Mutating a helical minibinder against a Planctomycetales nucleotidyltransferase

A tryptophan, flanked on its helix by a tyrosine and another tryptophan, marks this site on a nucleotidyltransferase from a Planctomycetales bacterium. Every structure and binding outcome here is computed; nothing has been measured.

Target: MKGDFIPLWPSAGVLPPVDVIEPTSQARSPYRITLTDLVLRFATSVDRCRILDGLLRYRKALHSAGLSKGFQWIDGSFLENVELIRGRSPGDIDVVTFFELPSGTTEFDLDREHPNLFDHAFVKATYFVDSYPQNLDTPPNELVWWSSYWYGVWSHQRDSLLWKGFLSIDLDIADDLDASLQLVKLTKEVESS

Starting 63-residue binder: SKVEKLEEILEVIERFARQMKRVLRRVEENGGKFTDKEEIELLVLLHRFRKQVSHFEKSLKEN

Folding the sequences together gives this model.
Amino acid sequence: MKGDFIPLWPSAGVLPPVDVIEPTSQARSPYRITLTDLVLRFATSVDRCRILDGLLRYRKALHSAGLSKGFQWIDGSFLENVELIRGRSPGDIDVVTFFELPSGTTEFDLDREHPNLFDHAFVKATYFVDSYPQNLDTPPNELVWWSSYWYGVWSHQRDSLLWKGFLSIDLDIADDLDASLQLVKLTKEVESS
Amino acid sequence: SKVEKLEEILEVIERFARQMKRVLRRVEENGGKFTDKEEIELLVLLHRFRKQVSHFEKSLKEN
Repeated sequence: MKGDFIPLWPSAGVLPPVDVIEPTSQARSPYRITLTDLVLRFATSVDRCRILDGLLRYRKALHSAGLSKGFQWIDGSFLENVELIRGRSPGDIDVVTFFELPSGTTEFDLDREHPNLFDHAFVKATYFVDSYPQNLDTPPNELVWWSSYWYGVWSHQRDSLLWKGFLSIDLDIADDLDASLQLVKLTKEVESS
Repeated sequence: SKVEKLEEILEVIERFARQMKRVLRRVEENGGKFTDKEEIELLVLLHRFRKQVSHFEKSLKEN
């Protein structure tokens, strides 16, 4: 079953955060999409394909560490039409990973056993992801605060403060194989153009 | 044991220090200016470190 639809870019080159005609509707940011939807929409250049491959490898590392329940918010200039608006390619992708702890594991066990996955510089160098982990077992009042913080950070274009939309993808592994196969196909297409 | 717990928190402190040094180095290379992403990185890094210290304190109270 398909998730939400990724809106087209308007002239401003950002995803619309809400339906302007019905601004309270549930058809709003973050748009709940599949990993395959992300790949199909954004694998449009060699640089974008490289970043998406990094994201897929990052997800595989998370899954191997037992982090397979939760969701990820995808944002940053990667979701913008930066080629047209700024004349450049994106350099990375911003990801907040909202994860549930694996059964019988504490957050501190994860940090000890997988320190590189929680090292922002390592993840960025290895996977091209600006990574922000968010433990879903955080007490509710703190989780509300952090979720509001993340929403605020990702909902505005940095320089203009233009309100923009972003995406949500399930952390579950179910779609990763299909997304990977589509990325291989699309990578060959962009490399041969 | 308390020795093992002390060794664990020491490793946490050393990782935190290395991560902070990398942030500082990038800020210095940018003429002393923090970007928004570096401010977010610092906030998250401090938050995670604070949680580790709190966990260590609690572990010292438990037998």

That tryptophan is the target's Trp150, covered by Ile40 and Val44 of the binder's second helix. Throughout, mutations are in the binder, and the partners a residue contacts are the target's.

We begin with Gln19Lys and Arg48Asn. Gln19, in the first helix, rests on Asp119; Arg48, in the second, forms salt bridges with Glu107 and Asp111 and lies against Phe118 and Pro133. With both in place, predicted binding is about the same, so the parent stays. Lys19 keeps Asp119, while Asn48 has no lasting partner. A new bridge from binder Arg15 to Asp111 may compensate.

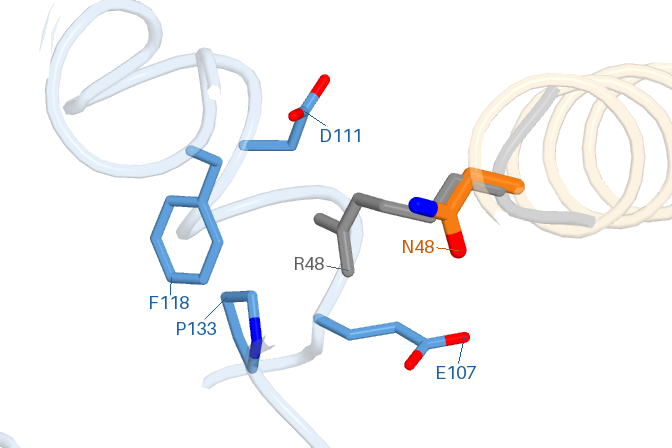
Arg48Asn, old side chain gray and new orange, with target Glu107, Asp111, Phe118 and Pro133 in blue. Dashes in these pictures mark polar contacts in a single prediction; the text counts only contacts that most of the models share.

Arg15His and His47Lys replace residues lying against Pro115 and Trp146, respectively. Modelled affinity holds, and neither is kept. Both contacts survive, and hydrogen bonds form from His15 to the Pro115 backbone and from Lys47 to Gln134, perhaps offset by binder Glu41 losing its bond to His120.

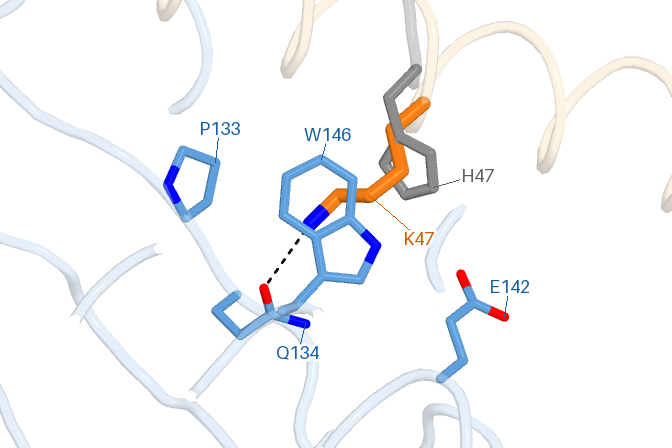
His47Lys with target Gln134 and Trp146.

His47Arg alone changes the same second-helix neighbour of Trp146. This mutant is expected to bind on par with the parent, which stays. Arginine keeps Trp146 and hydrogen-bonds to Gln134 and the Pro133 backbone, but the bond from binder Glu41 to His120 again goes, possibly cancelling the gain.

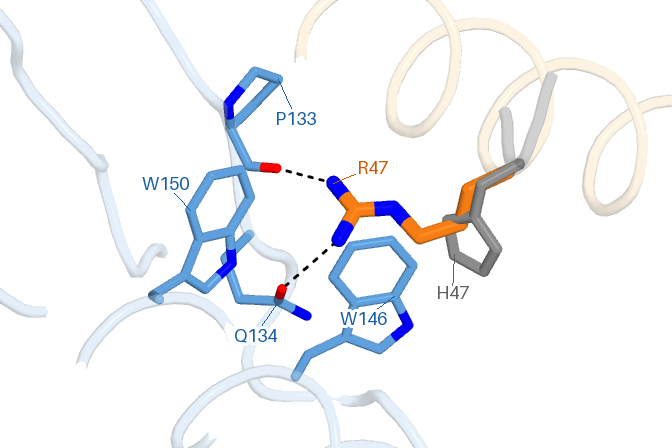
His47Arg with target Pro133, Gln134 and Trp146.

Lys51Tyr replaces a second-helix lysine salt-bridged to Glu107. With it, the binder is predicted to bind better, and it becomes the parent. The tyrosine lies against Glu107 and hydrogen-bonds to its backbone, which is probably worth more than a flexible charge pair.

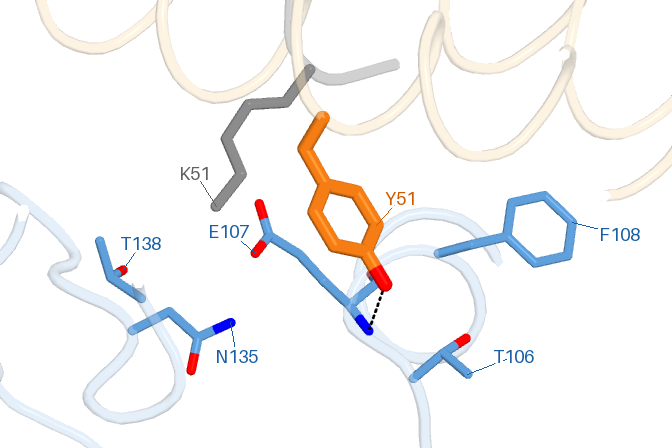
Lys51Tyr with target Glu107 and Phe108.

Tyr51Phe removes the hydroxyl from that ring on Glu107. Computed affinity falls, so tyrosine stays. Phenylalanine touches Glu107, Asn135 and Asp137 but cannot make the backbone bond, suggesting that packing alone is insufficient.

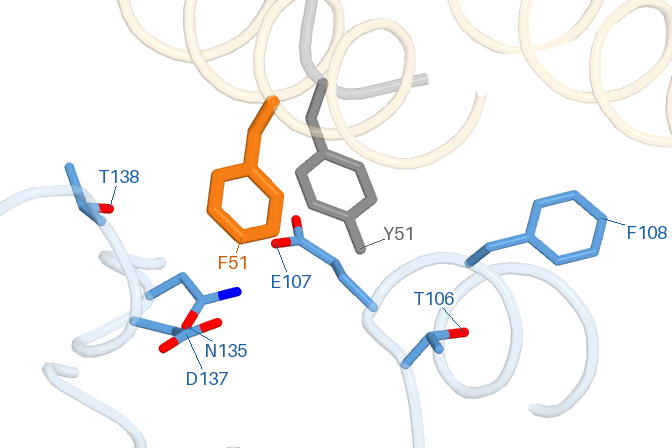
Tyr51Phe with target Glu107, Asn135 and Asp137.

Thr35Leu alters a loop residue that only grazes Arg158. The mutant is expected to bind more weakly than the parent and is dropped. Leucine finds no consistent partner, and the contacts do not explain the loss.

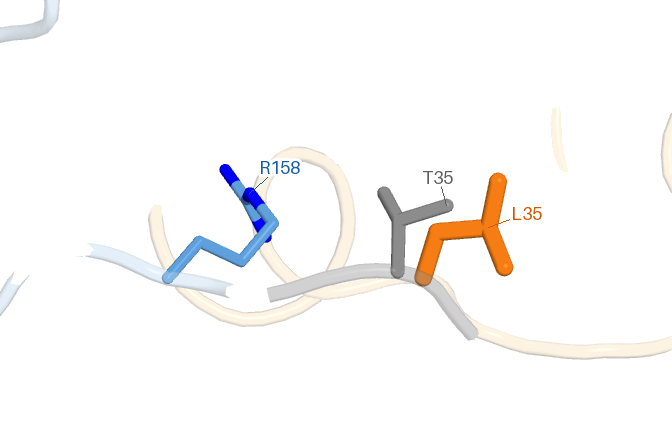
Thr35Leu with target Arg158.

Tyr51Trp puts a larger ring where tyrosine bonds to the Glu107 backbone. Predicted binding is worse, and the parent stands. Tryptophan leaves Glu107 for Pro139, presumably because it cannot reproduce the tyrosine's geometry.

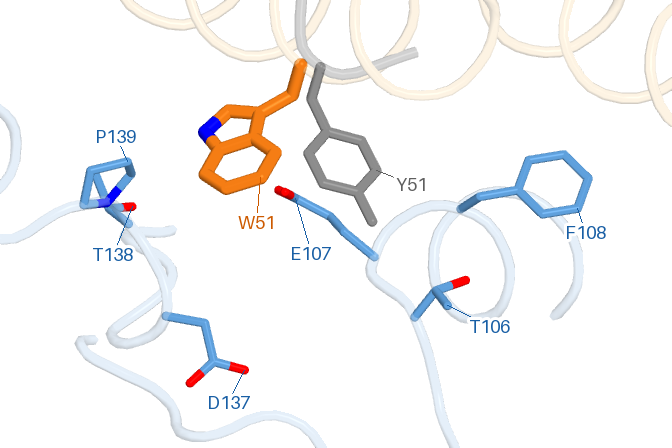
Tyr51Trp with target Glu107 and Pro139.

Arg15Asn shortens a first-helix residue that now bonds to the Asp111 backbone and leans on Pro115. Modelled affinity holds, and arginine is retained. Asparagine merely brushes Pro115, but binder Val12 settles against Asp111, which may make up the difference.

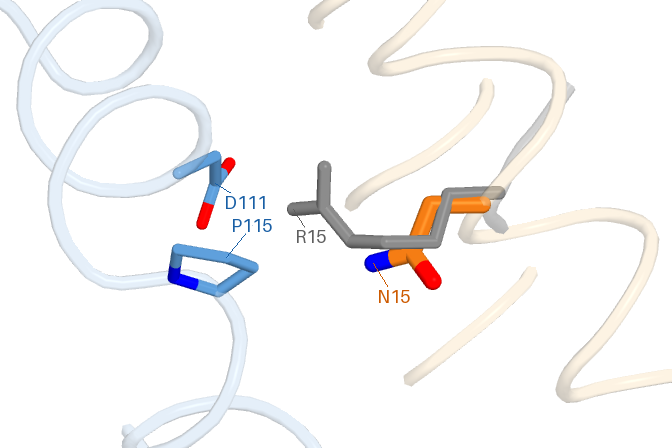
Arg15Asn with target Asp111 and Pro115.

Tyr51Ala removes both the ring and the hydroxyl that engage Glu107. This mutant is expected to bind far more weakly and is discarded. Alanine scarcely reaches Glu107, and binder Arg48 loses its bridge to that glutamate. Since phenylalanine costs less, the ring itself probably contributes too.

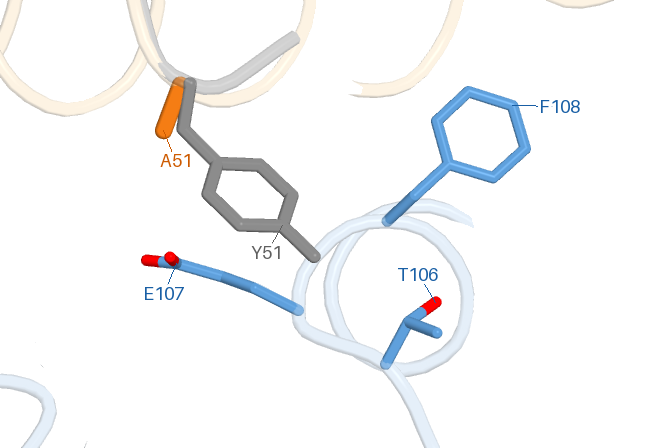
Tyr51Ala with target Thr106, Glu107 and Phe108.

His55Phe, a helical turn further along, replaces a histidine resting on Phe108. With it, predicted binding improves, and the mutation is carried forward. Phe55 covers Thr106 as well as Phe108, and binder Val12 meets Asp111. A nonpolar ring likely suits the target's phenylalanine better.

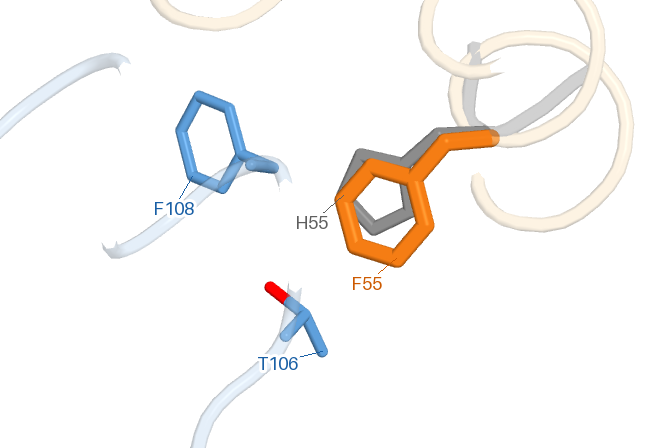
His55Phe with target Thr106 and Phe108.

Val44Leu enlarges a residue sitting on Trp150. Computed affinity decreases, so valine stays. Leucine adds Tyr132, Pro133 and Trp146, yet first-helix contacts rearrange: binder Ile9 leaves Phe108, and Val12 leaves Asp111 and Arg112. The extra bulk may change how the whole binder sits.

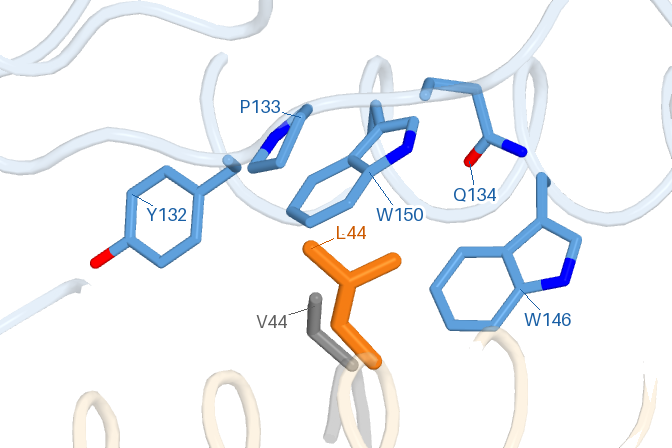
Val44Leu with target Tyr132, Pro133, Trp146 and Trp150.

Arg15Gln comes with Gln52Pro. Arg15 contacts Pro115 and the Asp111 backbone, while Gln52 lies on Phe108 and hydrogen-bonds to Asp111. Weaker binding is expected, and neither is kept. Gln15 retains the backbone bond, but Pro52 loses both partners. Proline within the second helix is the likelier culprit, though it is not tested alone.

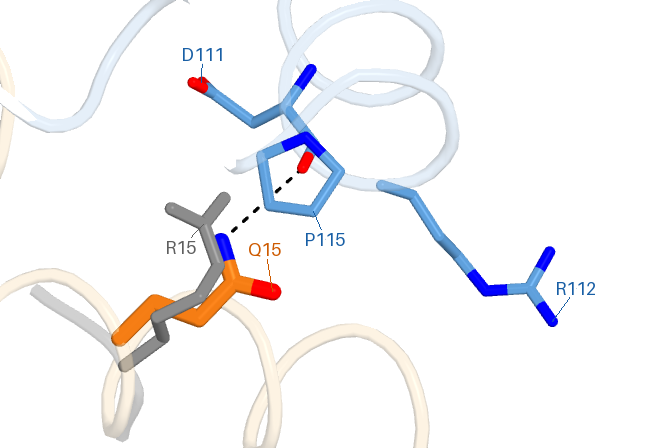
Arg15Gln with target Asp111, Arg112 and Pro115.

Glu41Ile removes a second-helix charge lying against His120. The binder is predicted to bind about as well, and the parent is unchanged. Isoleucine touches the same histidine, so the charge seems dispensable.

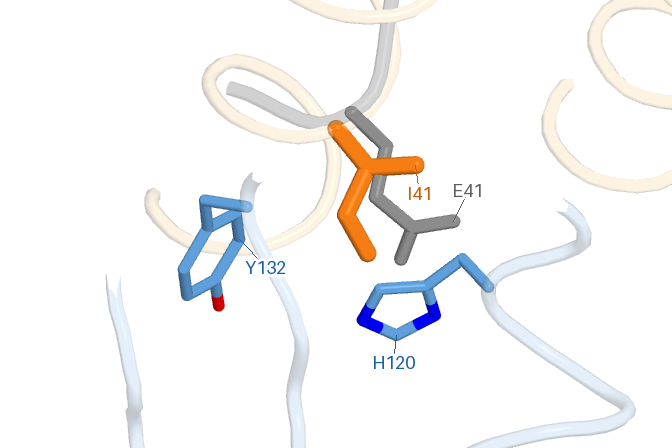
Glu41Ile with target His120 and Tyr132.

Ile9Arg, Gln19Asp and Tyr51His change residues contacting Phe108, Asp119 and Glu107, respectively. Modelled affinity drops steeply, and all are discarded. Arg9 still meets Phe108, Asp19 brings its negative charge close to that of Asp119, and His51 hydrogen-bonds to Glu107 without the tyrosine's packing or backbone bond. Both repulsion and loss of the tyrosine could hurt, but their shares cannot be separated.

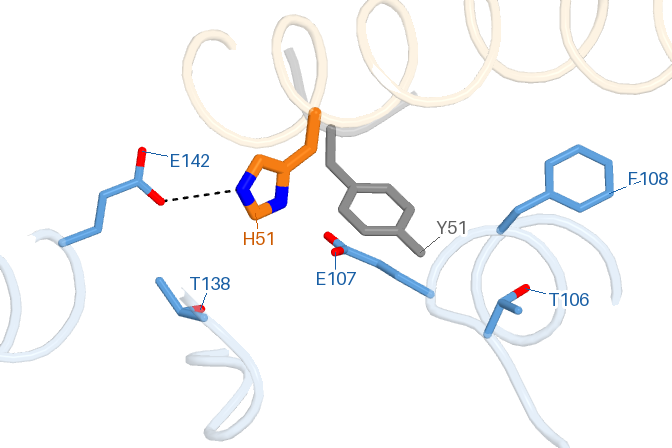
Tyr51His with target Thr106, Glu107 and Phe108.

Glu8Asp is combined with Glu41Ile and His47Arg. Glu8, in the first helix, touches Phe108 and bridges to Arg112; Glu41 rests on His120, and His47 on Trp146. The mutant is expected to bind more strongly and becomes the parent. Asp8 keeps its contacts and also nestles against Arg112, Ile41 keeps His120, and Arg47 adds bonds to Gln134 and the Pro133 backbone. The latter two mutations are neutral alone in earlier parents, so the gain may come from Asp8 or from the combination.

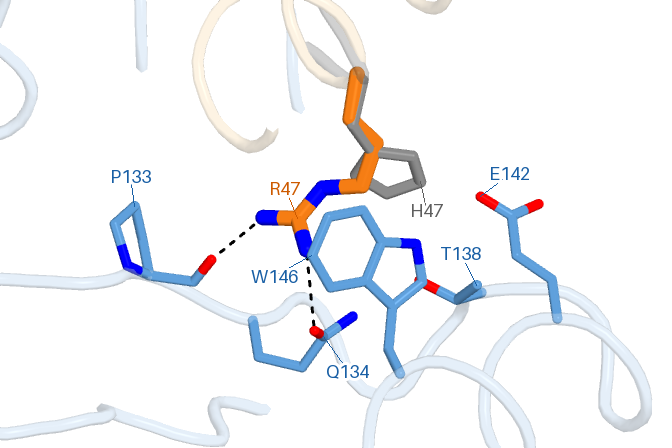
His47Arg with target Pro133, Gln134 and Trp146.

Phe16Leu and Leu43Asn replace a first-helix ring against Asp111 and a second-helix leucine against Trp146 and Tyr149. With both, predicted binding improves, and they are kept. Leu16 makes no persistent contact, while Asn43 hydrogen-bonds to Tyr149. Binder Arg47 now also lies against Gln134, and Arg48 trades its Glu107 bridge and Pro133 contact for a bond to the Phe118 backbone. The new bonds may help, as may withdrawing a greasy ring from a carboxylate; neither mutation is isolated.

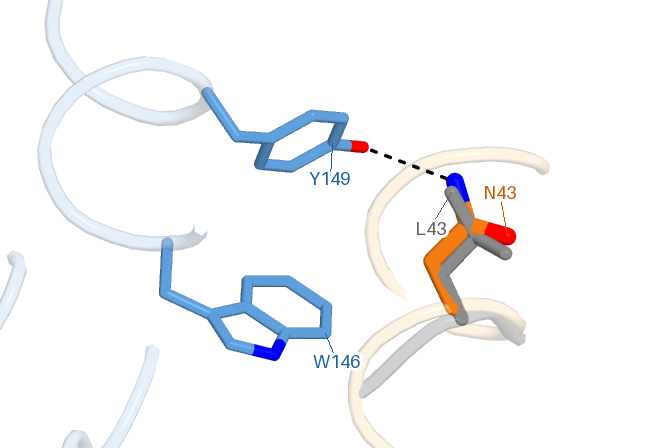
Leu43Asn with target Trp146 and Tyr149.

This mutant is the best overall, with a confidently modelled interface and far better predicted binding than the start. It carries Glu8Asp, Phe16Leu, Glu41Ile, Leu43Asn, His47Arg, Lys51Tyr and His55Phe.

Final binder: SKVEKLEDILEVIERLARQMKRVLRRVEENGGKFTDKEEIILNVLLRRFRYQVSFFEKSLKEN

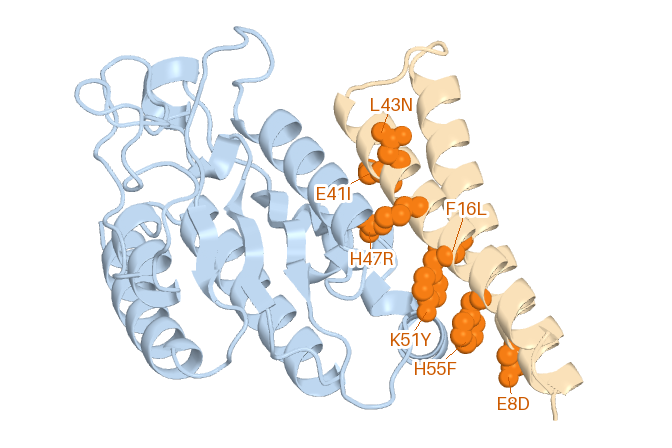
The final complex, target pale blue and binder pale orange, with side chains that differ from the start as orange spheres.

The predictions most clearly favor tyrosine at binder position 51, for packing and a backbone bond to Glu107, and phenylalanine at 55, against Thr106 and Phe108. Over target Trp150, the best design keeps aliphatic Ile40 and Val44, with valine preferred to leucine. Binder Ile9, Val12 and Gln52 surround Phe108, while salt bridges join Lys37 to Asp94 and Asp130, Arg22 to Asp119, and Arg48 to Asp111. Binder Asp8, Leu16, Ile41, Asn43 and Arg47 are favored only in their combinations, and positions 15 and 41 appear tolerant.

The predictions argue against replacing the binder's Tyr51 or putting leucine at 35 or 44 and, less certainly, against proline at 52 or an acid at 19 facing Asp119. Extra contacts alone do not ensure better predicted binding, so each is best weighed against what the rest of the interface gives up.